Interviewer: The target is an HTH marR-type domain-containing protein from Actinomycetes.

Target sequence: MDSHLAAVEQALIAMRRSQSRRALAELAVPAFDVLDVVETAERTGTQATVSSVASALHVDQPRASKLVTSAVDSGLVSRVADKADGRRVLLVRTPRGRATSAELHRARQAACASAMDGWTDEERVAFAELLTRFVSVFGAR

Starting minibinder: MSKEEKIEKMEKYKEESEKDFDKKLEKVKKDLEALGLPEQAKIIAKLLRAIFIINIGFDTAEINILLS

Computed backbone of the complex, before any changes:
Amino acid sequence: MDSHLAAVEQALIAMRRSQSRRALAELAVPAFDVLDVVETAERTGTQATVSSVASALHVDQPRASKLVTSAVDSGLVSRVADKADGRRVLLVRTPRGRATSAELHRARQAACASAMDGWTDEERVAFAELLTRFVSVFGAR
Amino acid sequence: MSKEEKIEKMEKYKEESEKDFDKKLEKVKKDLEALGLPEQAKIIAKLLRAIFIINIGFDTAEINILLS
Repeated sequence: MDSHLAAVEQALIAMRRSQSRRALAELAVPAFDVLDVVETAERTGTQATVSSVASALHVDQPRASKLVTSAVDSGLVSRVADKADGRRVLLVRTPRGRATSAELHRARQAACASAMDGWTDEERVAFAELLTRFVSVFGAR
Repeated sequence: MSKEEKIEKMEKYKEESEKDFDKKLEKVKKDLEALGLPEQAKIIAKLLRAIFIINIGFDTAEINILLS
């Protein structure tokens, strides 16, 4: 039992490393992470700030500030003053940002569909439900 | 790096990664089958491959959108 858990742990660590994220690091698009966070805030009726981006992405404030600036410079996100507190800066998606989000969703879901090509409907539903449950355990502290 | 070079690098990475992953996955399937676990081998192989394809697909979708 204990040796099996350690083996699974080490295999998953090795798989994450072997996915060669370094080879794609030069092509990385960190602005899309910010775009996703701002979209989620808009969809859930909450406010996006540099602070909430830092929390969502598990990075410190200076790093989050750089990522937000990159998203703004890319035309995906804009800074707007909080009407209730003019010193507070909120983040919203631009029209280009909303269009980019829609395109990302379509392309990512196409990748999901491709990965499950040939699966039964029962397998697809089970995979989605169990993966969601598994991920929510990592999100629960 | 030019747009064309970035696309070529991404496509080469994806192709090489898929070949390497499929080779490793086949070994795991055969190991499980040798242990008398062929149905588990099928299920595990499907799940691992799906996760791998999704991860690569997300990365390449983002790069393609950036370069479009």

Designer: Every structure and binding outcome here is a computed prediction, not a measurement.

Interviewer: True or false: tyrosine in place of the binder's Phe58 costs some binding.

Designer: False; predicted binding is retained. This second-helix ring keeps touching the target's Arg108 but loses Cys112. The added hydroxyl brings no apparent benefit, so the template, our best design so far, stays unchanged.

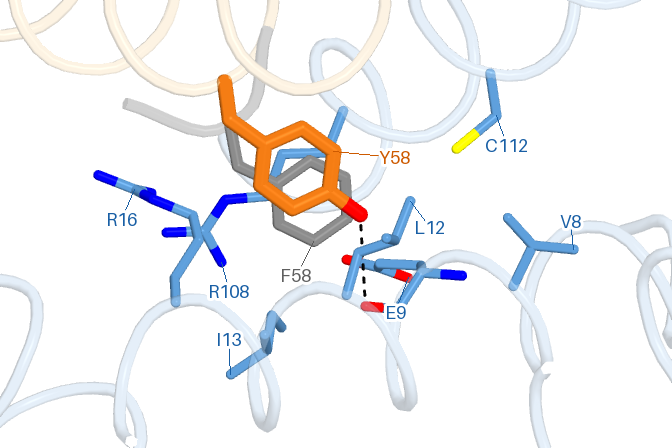
Tyrosine (orange) in place of Phe58 (gray), with target residues in blue, including Arg108 and Cys112. The close-ups each come from a single predicted structure, whose polar contacts are dashed; a bond that most other predictions lack is treated as absent in the text.

Interviewer: Predict the consequence of aspartate in place of the binder's Ile53.

Designer: Probably stronger engagement. Isoleucine rests against the target's Ala115, which aspartate only grazes. Elsewhere, binder Lys9 and Leu47 gain contacts with target Leu27 and Trp119, respectively, so the benefit may be indirect. Asp53 joins the template.

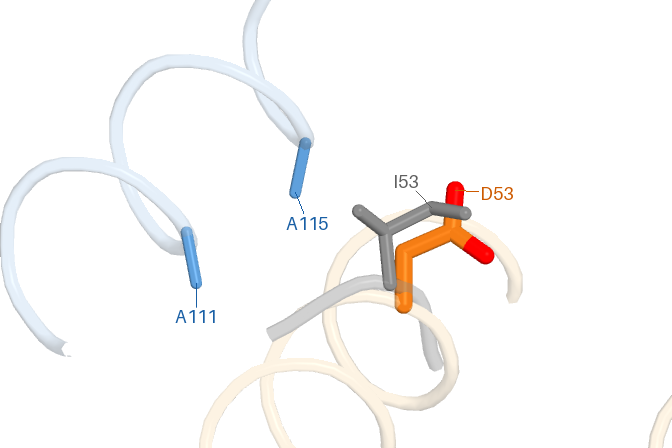
Aspartate in place of Ile53, with target Ala111 and Ala115.

Interviewer: Is the binder better with arginine in place of Met1 and leucine in place of Ile54?

Designer: No, it's predicted to be poorer. Met1 brushes the target's Glu26 and Leu27, while arginine finds no lasting partner. Leucine keeps isoleucine's contacts with target Cys112 and Ala115 and adds Phe127. These contacts don't explain the decline, and neither mutation is kept.

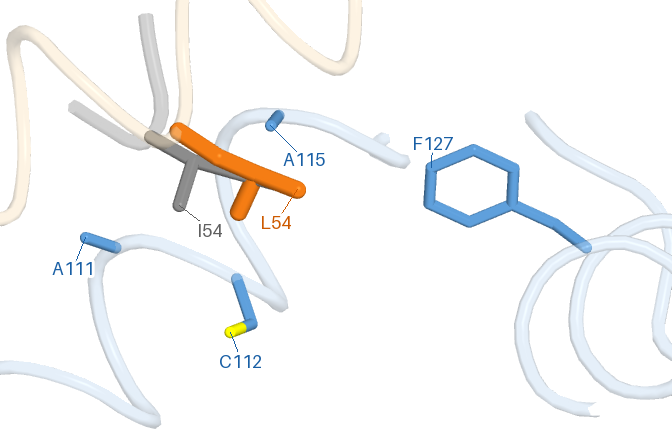
Leucine in place of Ile54, with target Cys112, Ala115 and Phe127.

Interviewer: With methionine in place of Leu47 and serine in place of Leu66, does the binder attach better?

Designer: Yes, it's expected to attach better. Position 47 keeps the target's Phe127 but loses Trp119. Near the binder's end, little serine nestles against target Val29 and Phe32, which leucine only skims. Both mutations enter the template, though this variant can't divide the credit.

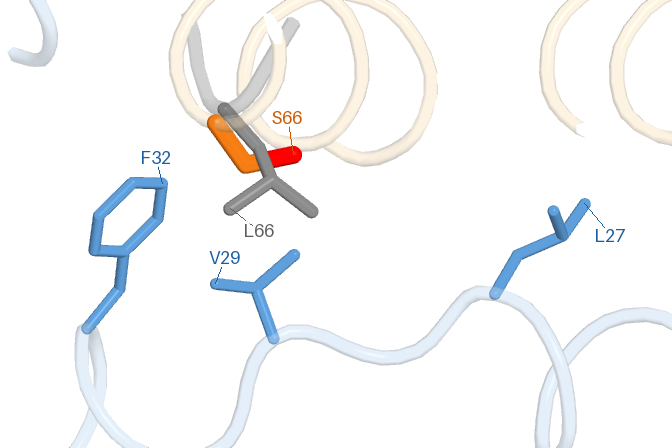
Serine in place of Leu66, with target Leu27, Val29 and Phe32.

Interviewer: Evaluate tryptophan in place of the binder's Glu62.

Designer: It probably underperforms the template by a wide margin. Glutamate forms a salt bridge with the target's Arg108 and touches Phe32 and Leu104. Tryptophan lies against target Val29 and Phe32, while binder Ser66 loses both. The bulky ring seems to sacrifice the charge pair and crowd its neighbor.

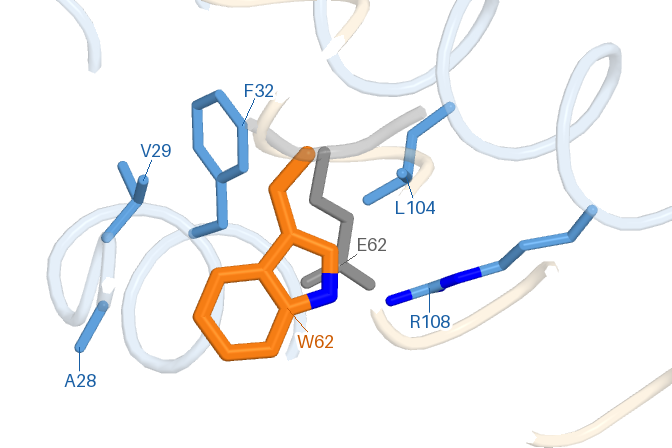
Tryptophan in place of Glu62, with target Val29, Phe32 and Arg108.

Interviewer: Is the variant with methionine in place of the binder's Leu32 predicted to bind more strongly?

Designer: No, it appears comparable. In this template, neither hydrophobic side chain reaches the target consistently from the first helix. Leucine stays.

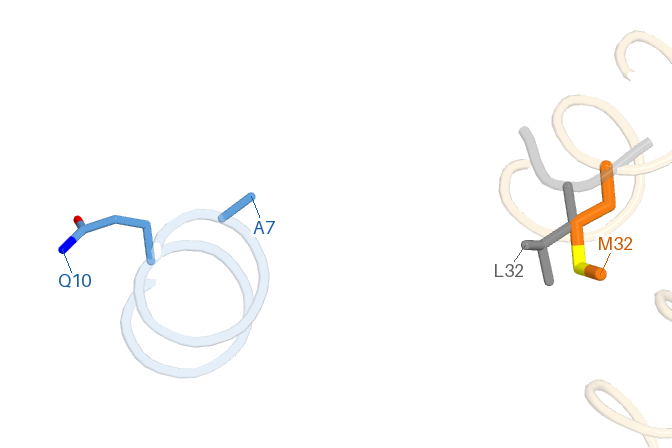
Methionine in place of Leu32, with target Ala7 and Gln10.

Interviewer: True or false: isoleucine in place of Lys6, with methionine in place of Ile65, weakens the binder.

Designer: True, predicted binding falls. Position 6 still touches the target's Leu27, and position 65 its Phe32, Glu103 and Leu104. Binder Ser66 loses target Phe32, perhaps reflecting disturbed packing, but neither mutation can be blamed alone. Both are dropped.

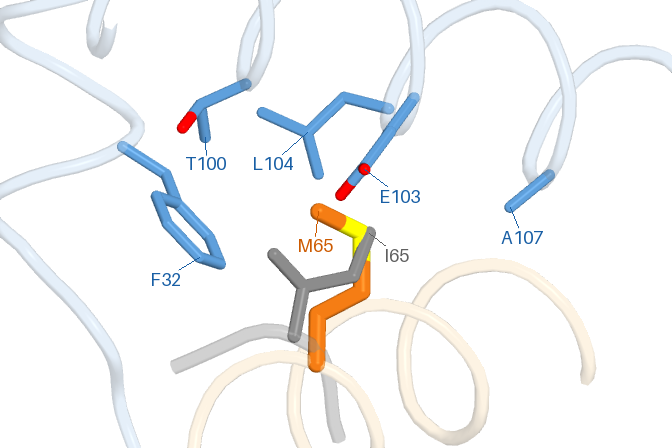
Methionine in place of Ile65, with target Phe32, Glu103 and Leu104.

Interviewer: What do you predict for aspartate in place of the binder's Glu62?

Designer: Probably no change in engagement. The shorter acid loses the target's Leu104 but keeps Phe32 and the salt bridge to Arg108, suggesting that charge matters more than reach. The template retains glutamate.

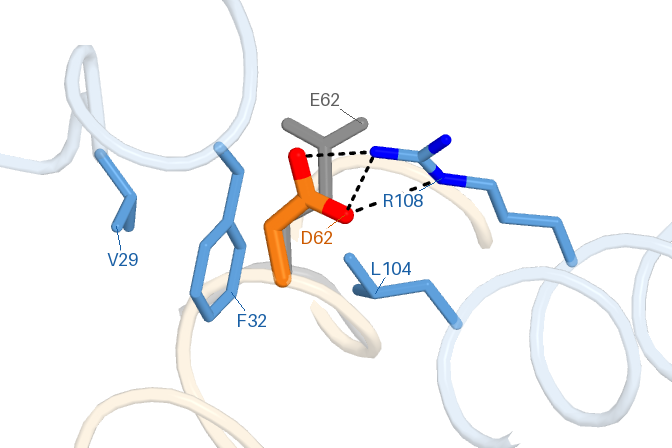
Aspartate in place of Glu62, with target Phe32, Leu104 and Arg108.

Interviewer: Is the version with isoleucine in place of Phe21 a better binder?

Designer: Yes, it's predicted to be better. Neither first-helix residue holds a contact with the target. However, binder Leu37 now meets target Ser3, and binder Gln40 and Ile44 meet target Ala7. The smaller side chain may let the helices settle differently. Ile21 is carried forward.

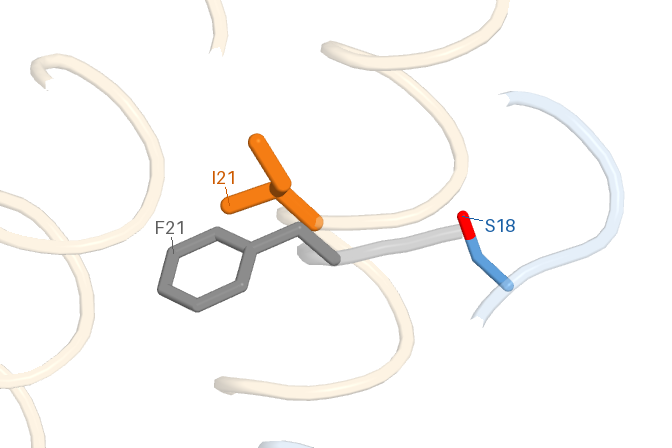
Isoleucine in place of Phe21, with target Ser18.

Interviewer: Does the binder attach better with alanine in place of Leu32?

Designer: No, it's expected to attach far less well. In the current template, Leu32 leans on the target's Ala7 and Gln10. Alanine reaches neither, and the contacts from binder Leu37, Gln40 and Ile44 to target Ser3 and Ala7 vanish. Leucine's bulk may support this whole patch, and it stays.

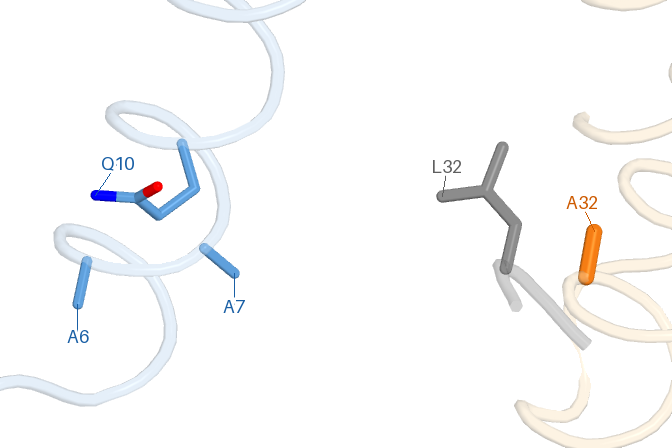
Alanine in place of Leu32, with target Ala6, Ala7 and Gln10.

Interviewer: How does valine in place of the binder's Ser66 compare with the template?

Designer: It probably falls far short. Valine keeps the target's Phe32 but loses Val29, and distant contacts with target Ala7 and Ala11 disappear. Its branched shape may fit poorly enough to shift the helix.

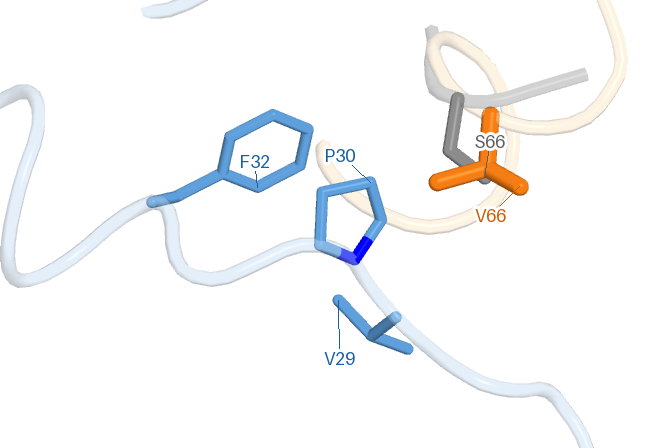
Valine in place of Ser66, with target Val29, Pro30 and Phe32.

Interviewer: Is leucine in place of that same Ser66 predicted to bind more strongly?

Designer: No, predicted binding is much weaker. Leucine keeps the target's Val29 but loses Phe32, and contacts elsewhere with target Ala7 and Ala111 slip. This single reversal shows that serine contributes in this template, plausibly through its small size or polarity.

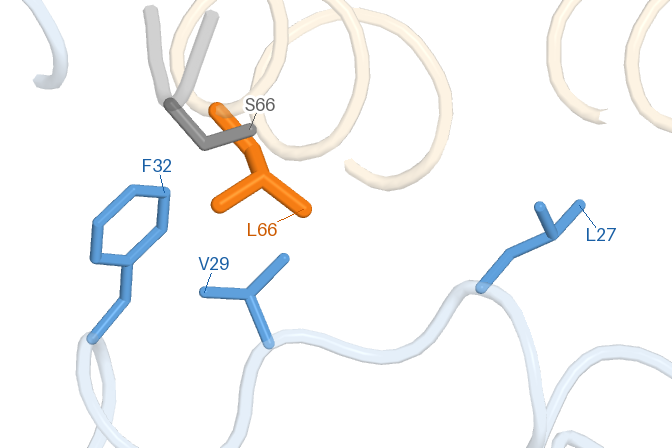
Leucine in place of Ser66, with target Leu27, Val29 and Phe32.

Interviewer: True or false: phenylalanine in place of both Met10 and Ile51 costs the binder some binding.

Designer: True, a loss is predicted. The rings turn glancing contacts into fuller ones, Phe10 with target Leu27 and Phe51 with target Met15. But position 51 no longer brushes target Phe127, and binder Gln40 leaves target Ala7. The responsible mutation is unclear, and neither is kept.

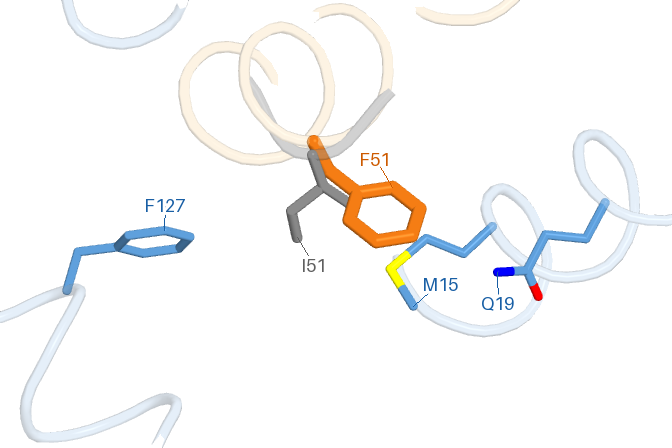
Phenylalanine in place of Ile51, with target Met15, Gln19 and Phe127.

Interviewer: Predict the effect of tyrosine in place of the binder's Leu48.

Designer: Probably weaker engagement. This second-helix leucine sits against the target's Ala11 and Met15. Tyrosine keeps Met15 and hydrogen-bonds to the target's Ser18 and Ala14 backbone, but loses Ala11, while contacts elsewhere with target Ser3 and Ala7 break. The new bonds apparently can't repay the lost packing.

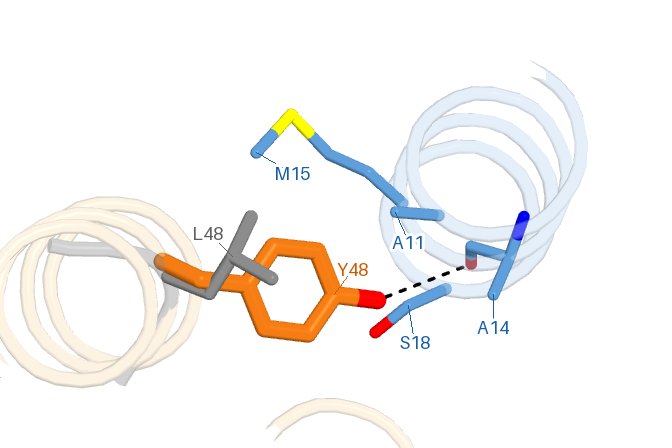
Tyrosine in place of Leu48, with target Ala14, Met15 and Ser18.

Interviewer: Does phenylalanine in place of Leu48 make a better binder?

Designer: No, it's modelled as poorer. The ring keeps the target's Ala11 and trades Met15 for Val8 and Leu12, while binder Ile44 loses target Ala7 and Ala11. Both aromatics may be too bulky to preserve the surrounding fit.

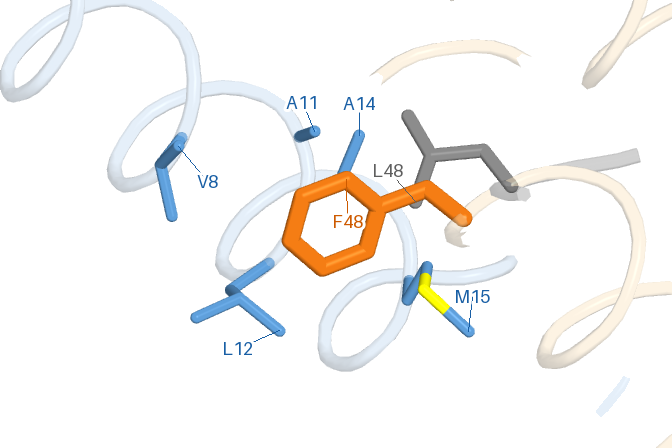
Phenylalanine in place of Leu48, with target Val8, Ala11 and Leu12.

Interviewer: With glutamate in place of Leu48, does the binder attach better?

Designer: No, it's expected to attach less well. Glutamate touches the target's Ala14 and Met15 but not Ala11, and binder Phe52 loses target Met15. A charge probably suits this nonpolar patch poorly. Leu48 remains.

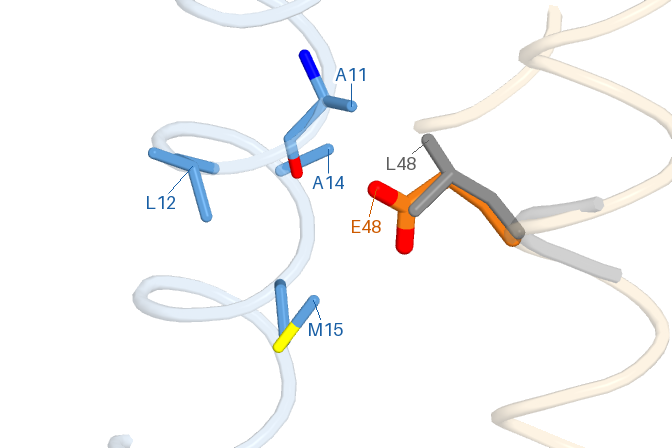
Glutamate in place of Leu48, with target Ala11, Ala14 and Met15.

Interviewer: Evaluate tyrosine in place of the binder's Glu62.

Designer: It probably underperforms the template. Tyrosine keeps the target's Phe32, adds Leu104, and both rests against and hydrogen-bonds to Arg108, but the salt bridge is gone. Together with the tryptophan and aspartate variants, this suggests a preference for negative charge here.

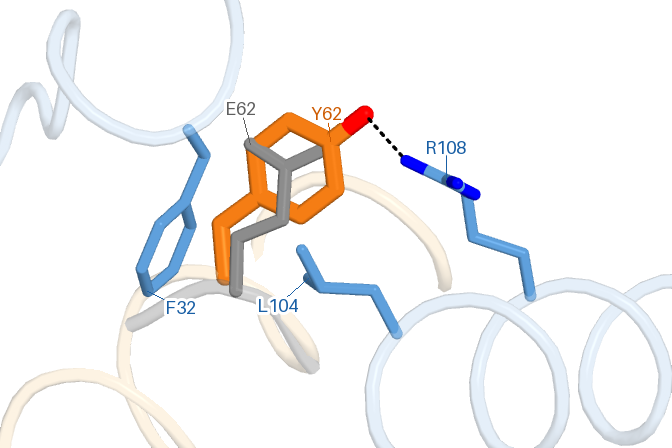
Tyrosine in place of Glu62, with target Phe32, Leu104 and Arg108.

Interviewer: Which design is best overall?

Designer: The one with isoleucine in place of Phe21, methionine in place of Leu47, aspartate in place of Ile53 and serine in place of Leu66. It's predicted to bind far better than the start, with a confidently modelled interface.

Final sequence: MSKEEKIEKMEKYKEESEKDIDKKLEKVKKDLEALGLPEQAKIIAKMLRAIFDINIGFDTAEINISLS

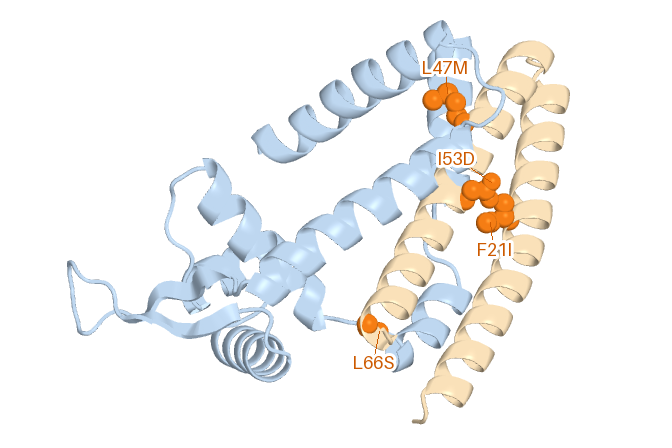
The final complex, with the target pale blue, the binder pale orange and the mutated side chains as orange spheres.

Interviewer: What does this target want from a binder?

Designer: The predictions favor nonpolar packing, mostly from the binder's second helix, supported by salt bridges. Binder Leu32, Ile44, Leu48 and Phe52 cover the target's Ala7, Ala11 and Met15. Binder Met47, Ala50, Ile54 and Phe58 cover its Cys112, Ala115, Trp119 and Phe127, while binder Ile65 meets its Phe32 and Leu104. Binder Lys9 and Lys46 pair with target Glu26 and Glu123, respectively.

On the binder, they favor an acid at 62 facing target Arg108, small serine at 66, a long hydrophobic side chain at 32 and leucine at 48. Ile21 and Asp53 appear to help with little or no direct contact. They disfavor aromatics at 48 or 62, glutamate at 48, alanine at 32, and valine or leucine at 66. Several of those make new contacts, but at the expense of a salt bridge or packing elsewhere.